Nanobody mutants at the tryptophan-edged face of the toxin RelE

What stands out on this face of the target is a tryptophan, the only one in the chain, sitting in a loop close to the start of the sequence. The target is the addiction module toxin RelE from the Terrabacteria group, and the binder is a nanobody of 112 residues. RelE toxins are best known for cutting messenger RNA on the ribosome. All structures and binding effects described here were computed, and none has been tested at the bench.

Target sequence: MIEIEWTEDSKDDYEKLEGSQRVFVDKAIARIKVHGMNAGESLSGNLTGCNKLKNKKMGLRVIFREVEGKVEVIQIIVIGKRRNKLVYKTAAKRIK

Starting nanobody: EVQLVESGGGLVQAGGSLRLSCVASGITLKNNILAWYRQPPGNERDWVATIHDGFTDYADSVKGRFTVSRDNAKNTLYLQMNSLEPEDTATYYCWDTLFNIWGQGTLVTVSS

Here is the predicted structure of the unmutated complex.
């Protein structure tokens, strides 16, 4: 089973979640633990190597990637709103 | 058959402590994302605590008083509840997010 690596930033993102957002994100993380980088959709451009899981109704995204040099460890980069590409801009800042 | 069974509920005076258990059968809890929820009488089910790889998170109303933990050898999730208050009165449920299953619940009643 895939191990999840949390950063201080993505822990902060998670701790801000409310009710149904928490349920979606918990289920999304569970899918990542089972499927790894086969979960969700791959991203491109400055987020090449990252994947996302999304909830269109909530406008919510979970961005994640493999941890370089570690087998079967996936890092949660950001949990956030898609609105105005905010979640993607935040992810790009965090991975540089 | 996959089951979660909560136990350890009961009647306790305000300021007291209880330890809830959630025993799994048919699945292993190791490395799963597990949560405690509670349903006060006549109200909706509220989030209490979640245990992840490498950290735990708590609702503001229980932070500092409740501790979630896991014993992999016993395939059991625990909730240690200290400094109980009457508003902690509820049926407490455990939830395994990977299998999306809930236990039947255990009732906690806190008297003043």

The tryptophan is W6. Near it on the target lay the strand residues E3 and I4 and the helix residues K11, Y14 and E15. A second helical stretch, from R22 to V34, supplied a mixed surface: charged at R22, D26, K27 and K33, nonpolar at V23, I29, A30 and V34.

In the starting model, the binder's CDR2 covered the W6 side. F55 lay against W6, K11 and Y14, and H52 hydrogen-bonded to Y14. D53 paired with the target's K33 and hydrogen-bonded to the backbone of I4, while D57 paired with R22 but sat near the like-charged E15. From CDR1, I33 rested on I29 and K33, and the backbone of N31 hydrogen-bonded to K33. CDR3 placed W95 and T97 by D26, and L98 against A30 and V34. Framework W47 touched R22.

Each mutant below was built on the best design up to that point, called the parent.

1. The first mutant carried T50→I/F55→S, both in CDR2. It was predicted to impair binding, and the parent was kept. T50 had made only marginal contact with the target's Y14 and D26, whereas F55 had covered W6, K11 and Y14. The mutant's own interface could not be modelled reliably. Serine is small and polar, so a loss of aromatic surface beside W6 and Y14 may have contributed, though the two mutations were not separated.

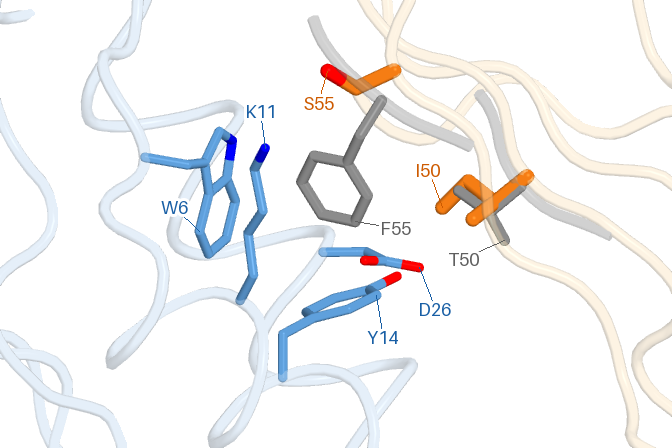
Close-up of T50→I/F55→S laid onto the earlier design's pose, with the old side chains in gray, the new ones in orange and target residues W6, K11, Y14 and D26 in blue. Throughout, dashed lines are the polar contacts of just the one model drawn; the text counts only contacts that most of the models share.

2. N31→G in CDR1 was combined with T50→R in CDR2. Binding was again predicted to be impaired, so the parent did not change. N31 had used its backbone, not its side chain, to hydrogen-bond to the target's K33, and glycine still has that backbone. T50 had only grazed Y14 and D26. Arginine is far larger and charged, which may have suited this spot poorly, but the model gave no dependable contacts to confirm it.

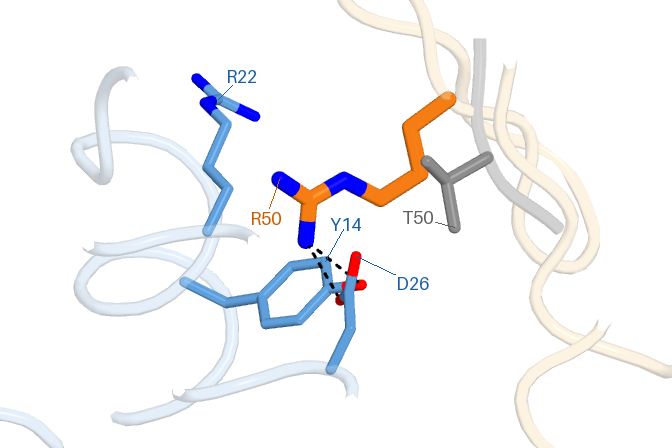
Close-up of T50→R, with target residues Y14, R22 and D26.

3. The next mutant joined N31→G in CDR1 to H52→I in CDR2. It was predicted to improve binding, and both mutations passed into the new parent. G31 kept the backbone hydrogen bond to the target's K33. At position 52, histidine's hydrogen bond to Y14 was gone, but isoleucine still lay on Y14 and now reached I29 too. The nonpolar match with I29 probably helped. I33 also gained contact with A30, D57 with E15, and T97 with K27.

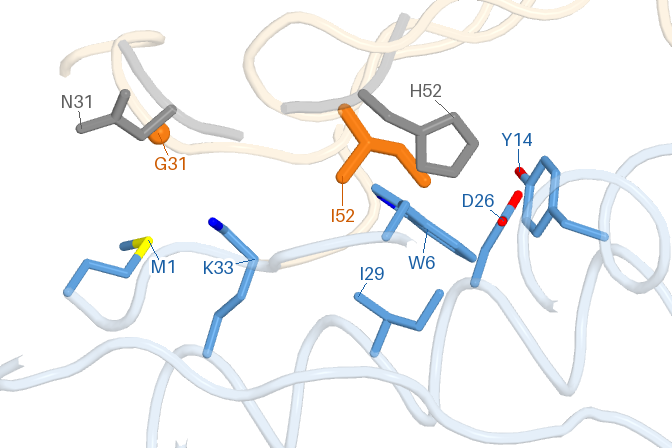
Close-up of H52→I/N31→G, with target residues M1, W6, Y14, D26, I29 and K33.

4. G31→I in CDR1 and D57→Y in CDR2 were made together. The pair was predicted to impair binding, and the parent stood. I31 kept the backbone hydrogen bond to the target's K33 and added contact with M1. Y57 hydrogen-bonded to W6 and touched K11, Y14 and E15, in place of the aspartate's salt bridge with R22. F55 lost its contact with Y14, which may be part of the cost; otherwise these contacts do not explain the result.

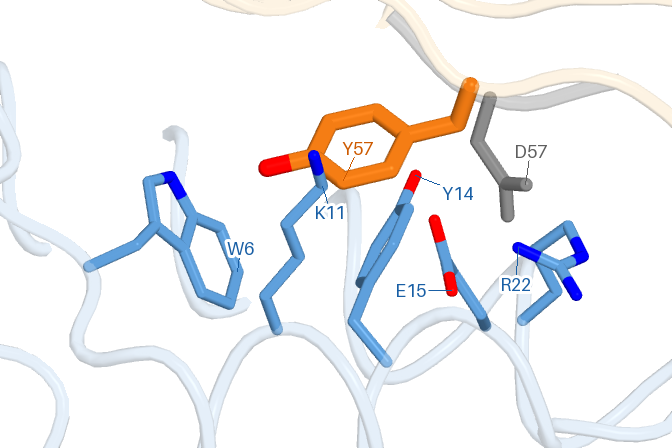
Close-up of D57→Y, with target residues W6, K11, Y14, E15 and R22.

5. Two neighbors in CDR3 changed at once, T97→L/L98→Y. A large loss of binding was predicted, leaving the parent in place. T97 had rested on the target's D26 and K27, and L98 on M1. No trustworthy interface emerged for the mutant. Tyrosine brings a polar hydroxyl and more bulk to a position that had made a purely nonpolar contact, a plausible but unproven reason, since L97 might equally be at fault.

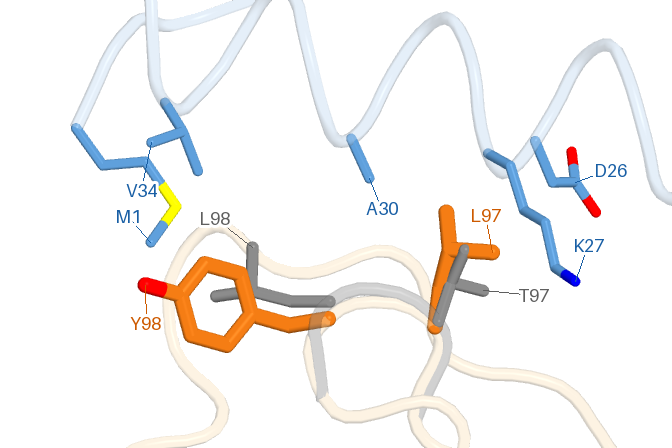
Close-up of T97→L/L98→Y laid onto the earlier design's pose, with target residues M1, D26, K27, A30 and V34.

6. This mutant had one mutation, I33→D in CDR1. It was predicted to impair binding severely, and the parent was retained. I33 had been in contact with the target's D26, I29, A30 and K33. With aspartate there, the binder could no longer be placed with confidence. Here the effect belongs to a single residue, and the likely reason is a charge set among nonpolar neighbors, I29 and A30.

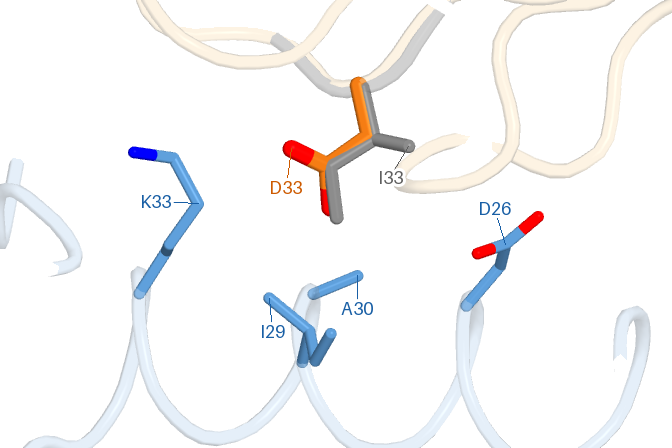
Close-up of I33→D laid onto the earlier design's pose, with target residues D26, I29, A30 and K33.

7. T50→L and D57→N, both in CDR2, came next. Binding was predicted to be much weaker, and the parent went forward unchanged. T50 had brushed Y14 and D26, while D57 had paired with R22, touched Y14 and sat close to the like-charged E15. Asparagine would have removed both the attraction and the repulsion, so charge alone offers no clear reason. The mutant's contacts were too uncertain to settle the matter.

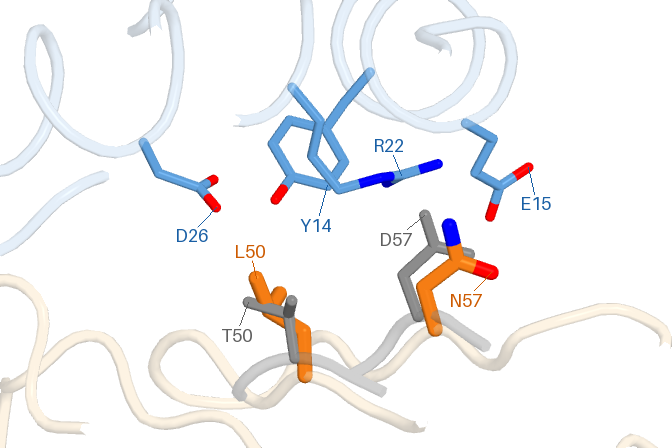
Close-up of T50→L/D57→N, with target residues Y14, E15, R22 and D26.

8. In CDR3, W95→Q was paired with N100→W, which moved the tryptophan from one position to another. The mutant was predicted to impair binding by a wide margin, and the parent survived. W95 had made only slight contact with the target's D26, and N100 had no lasting contact. The new tryptophan's bulk may have been hard to accommodate, but the uncertain model cannot tell its effect from that of Q95.

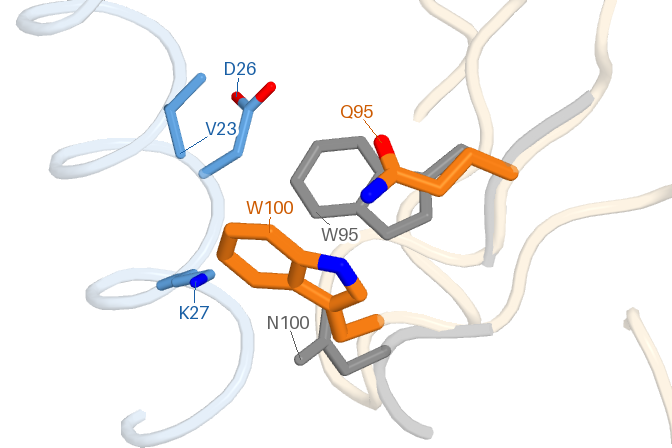
Close-up of W95→Q/N100→W laid onto the earlier design's pose, with target residues V23, D26 and K27.

9. F55→L in CDR2 was tested with L98→R in CDR3. The prediction was a large drop in binding, and the parent held. F55 had covered the target's W6, K11 and Y14, and L98 had touched M1. Leucine stays nonpolar but lacks the aromatic ring; arginine puts a charge where L98 had made a nonpolar contact. The second change looks the harsher, though no clear interface was available to check this.

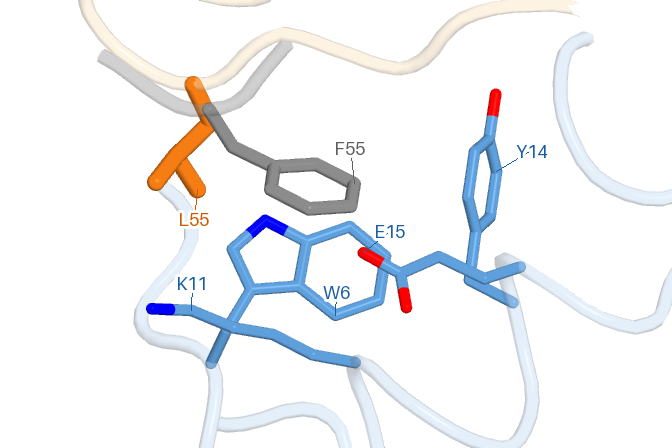
Close-up of F55→L laid onto the earlier design's pose, with target residues W6, K11, Y14 and E15.

10. Two CDR2 aspartates were lengthened together, D53→E/D57→E. Binding was predicted to be strongly impaired, so the parent remained. D53 had paired with the target's K33, hydrogen-bonded to the backbone of I4 and touched E3; D57 had paired with R22 near E15. Glutamate keeps the charge but is longer, and that extra length may have upset a close fit. The modelled interface was too unclear to say at which position.

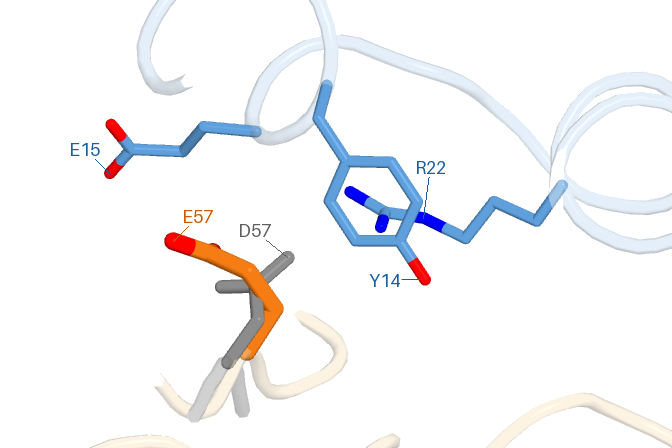
Close-up of D57→E, with target residues Y14, E15 and R22.

11. G54→S in CDR2 was combined with N100→D in CDR3. This mutant was predicted to improve binding and became the parent, carrying both mutations. Neither G54 nor S54 had a steady contact with the target. N100 had none either, but D100 formed a salt bridge with K27. That pairing of opposite charges is the likelier source of the gain, although S54 was never tested without it.

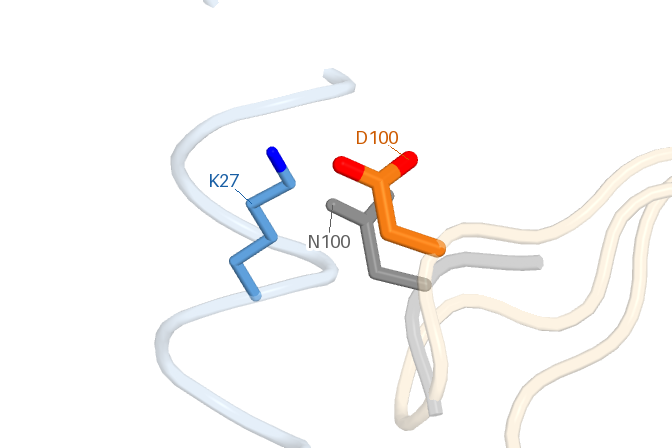
Close-up of N100→D, with target residue K27.

12. T50→V and D57→R were introduced together in CDR2. Predicted binding was about the same, and the parent was not replaced. V50 rested on Y14. R57 exchanged the salt bridge with R22 for one with E15, but came near the like-charged K11. W95 gained contact with V23, while I52 lost Y14. Gains and losses, in charge above all, may simply have canceled.

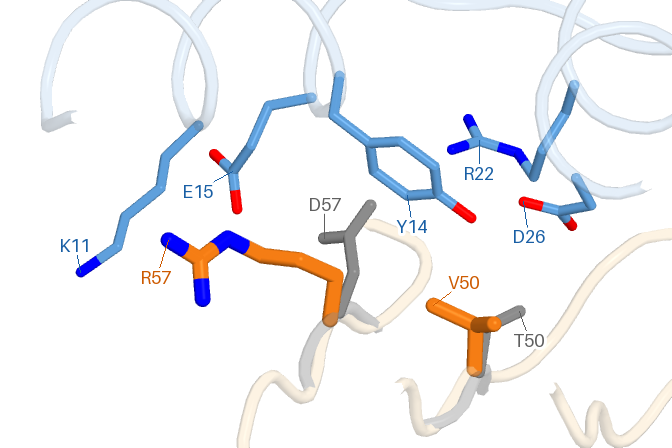
Close-up of T50→V/D57→R, with target residues K11, Y14, E15, R22 and D26.

13. Larger aromatic residues entered CDR2 with I52→Y/D57→W. The mutant was predicted to impair binding heavily, and the parent stayed. Y52 hydrogen-bonded to the backbone of I4 and touched I4 and W6, but gave up Y14 and I29. W57 covered K11, Y14 and E15 without the salt bridge to R22. Elsewhere, Y37 reached V23, T50 reached Y14, and K63 paired with E15. I33, however, lost D26, A30 and the target's K33. The added bulk may have cost more nonpolar contact around I33 than it returned.

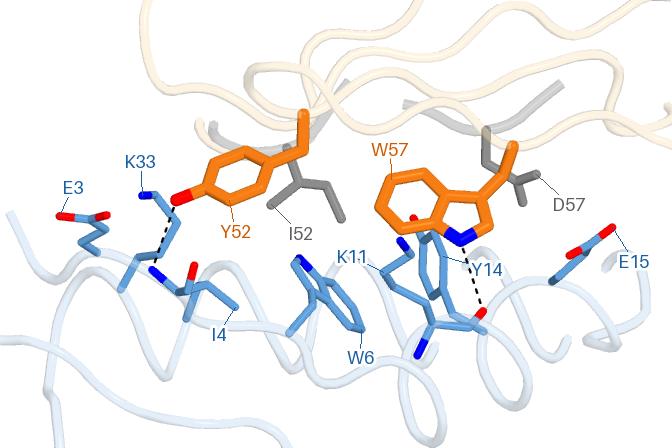
Close-up of I52→Y/D57→W, with target residues E3, I4, W6, K11, Y14, E15 and K33.

14. I33→K in CDR1 was joined to D100→Y in CDR3. A severe loss of binding was predicted, and the parent was kept. I33 had rested on the target's D26, I29, A30 and K33, and D100 had paired with K27. Tyrosine cannot form that salt bridge, and the binder's new lysine put a charge in a largely nonpolar spot. Either could have done the damage; the model gave no firm interface to decide between them.

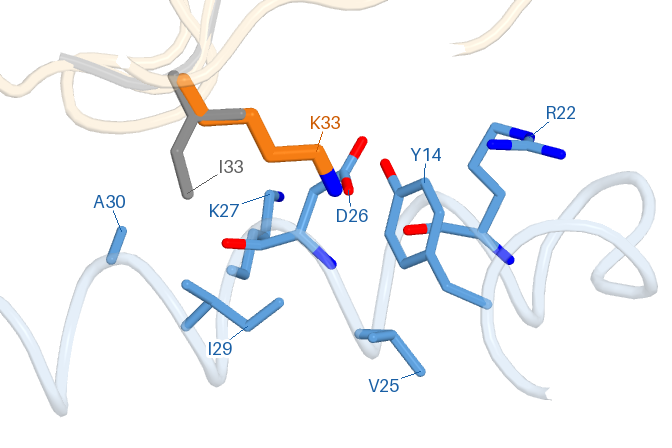
Close-up of I33→K laid onto the earlier design's pose, with target residues Y14, R22, V25, D26, K27, I29 and A30.

15. T97→V, in CDR3, was made alone. It was predicted to improve binding, and V97 entered the new parent. The credit is its own, yet the contacts hardly account for it: V97 touched the target's D26 and K27 just as T97 had, and I33 even lost D26. Valine is close to threonine in size but less polar, which may have suited the position better.

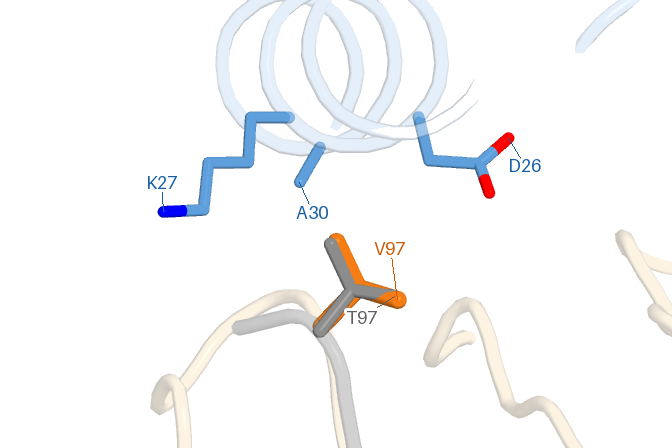
Close-up of T97→V, with target residues D26, K27 and A30.

16. The following mutant paired I33→V in CDR1 with D57→A in CDR2. Binding was predicted to improve, and both mutations were carried forward. V33 kept I29 and A30, regained D26 and let go of the target's K33. A57 still touched Y14, but without the salt bridge to R22 or the like charge near E15. T50 now hydrogen-bonded to Y14 and W95 reached V23, while I52 lost Y14. Relief from the repulsion at E15 may have helped, though the two mutations were not tested apart.

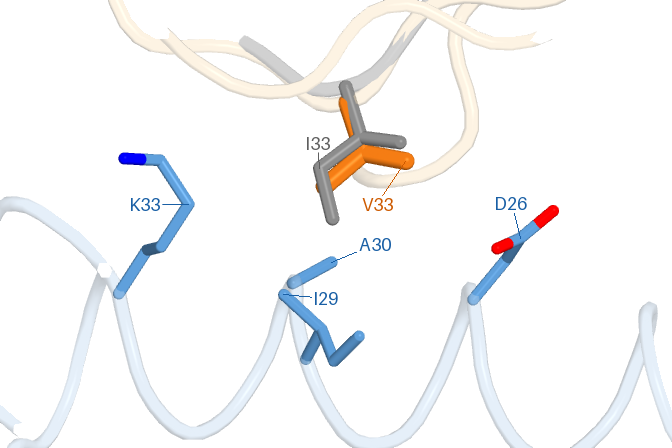
Close-up of I33→V, with target residues D26, I29, A30 and K33.

17. F55→R and A57→G were made together in CDR2. The pair was predicted to impair binding greatly, and the parent was unaffected. F55 had covered the target's W6, K11 and Y14, and A57 had touched Y14. Arginine replaces an aromatic ring with a positive charge near K11, a likely source of trouble. The mutant had no well-defined interface, and any share due to G57 is unknown.

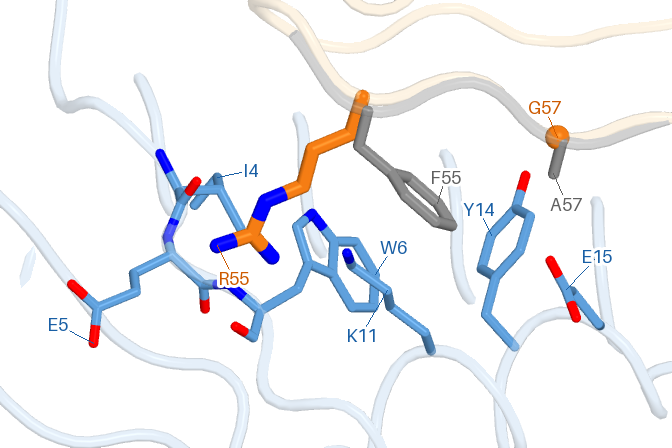
Close-up of F55→R/A57→G laid onto the earlier design's pose, with target residues I4, E5, W6, K11, Y14 and E15.

18. G31→R in CDR1 was combined with D53→K in CDR2. Binding was predicted to be far weaker, and the parent stayed as it was. R31 kept the backbone hydrogen bond to the target's K33, and its side chain added contact and a hydrogen bond to the backbone of M1. K53 barely met E3 and lost both the bond to I4 and the salt bridge to K33. Like charges at K53 and the target's K33 probably hurt. I52 also lost I4, and W95 lost V23.

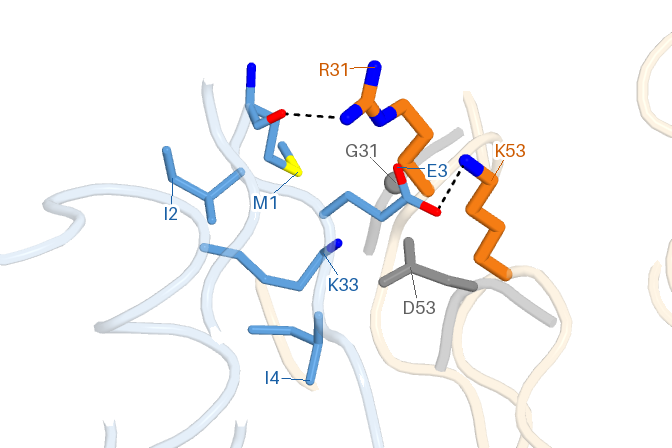
Close-up of G31→R/D53→K, with target residues M1, I2, E3, I4 and K33.

The best design was therefore the parent from the sixteenth mutant. It differed from the start by N31→G, I33→V, H52→I, G54→S, D57→A, T97→V and N100→D, and was predicted to bind far better than the starting nanobody.

Final nanobody: EVQLVESGGGLVQAGGSLRLSCVASGITLKGNVLAWYRQPPGNERDWVATIIDSFTAYADSVKGRFTVSRDNAKNTLYLQMNSLEPEDTATYYCWDVLFDIWGQGTLVTVSS

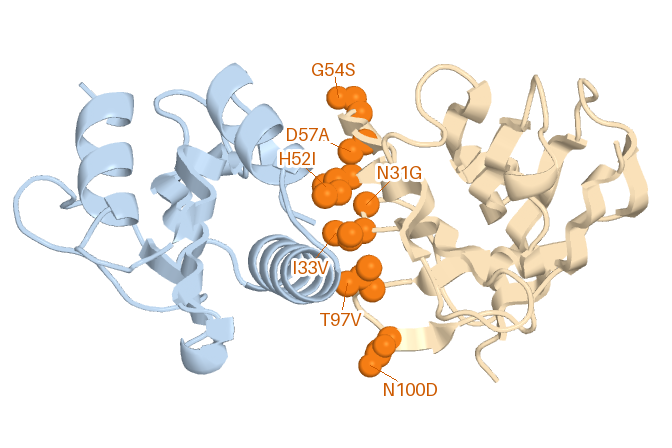
The whole final complex, with the target in pale blue, the binder in pale orange and the side chains that differ from the start as orange spheres.

What the predictions favored at this site was a nonpolar center with well-placed charges around it. Position 33 called for a modest nonpolar side chain against I29 and A30: aspartate alone was strongly unfavorable, lysine failed in company, and valine appeared in an improved pair. Position 52 favored isoleucine, which reached I29, over a larger tyrosine, though each was tested with a partner. F55 belonged beside W6, K11 and Y14; serine, leucine and arginine all came with losses, always alongside a second mutation.

Charge worked best where it met its opposite. D53 served the target's K33 and the backbone of I4, and neither glutamate nor lysine replaced it successfully, though both were tested in pairs. D100 suited K27. Position 57 was less clear: alanine came with a gain, arginine with no change, and tyrosine, asparagine, glutamate, tryptophan and glycine with losses, all in combination. A negative charge there is at least not required.

In CDR3, valine at 97 was favored on its own evidence, while L98 was best left nonpolar, since tyrosine and arginine accompanied large losses. W95 is worth keeping, with the caution that its only replacement was tested beside a bulky N100→W. Glycine at 31 was sufficient, because the hydrogen bond to the target's K33 came from the backbone. Threonine at 50 ended with a hydrogen bond to Y14, and no replacement there brought a gain. The predictions advise against charge facing I29 and A30, positive charge near K11 or K33, and extra bulk in a contact that already fits.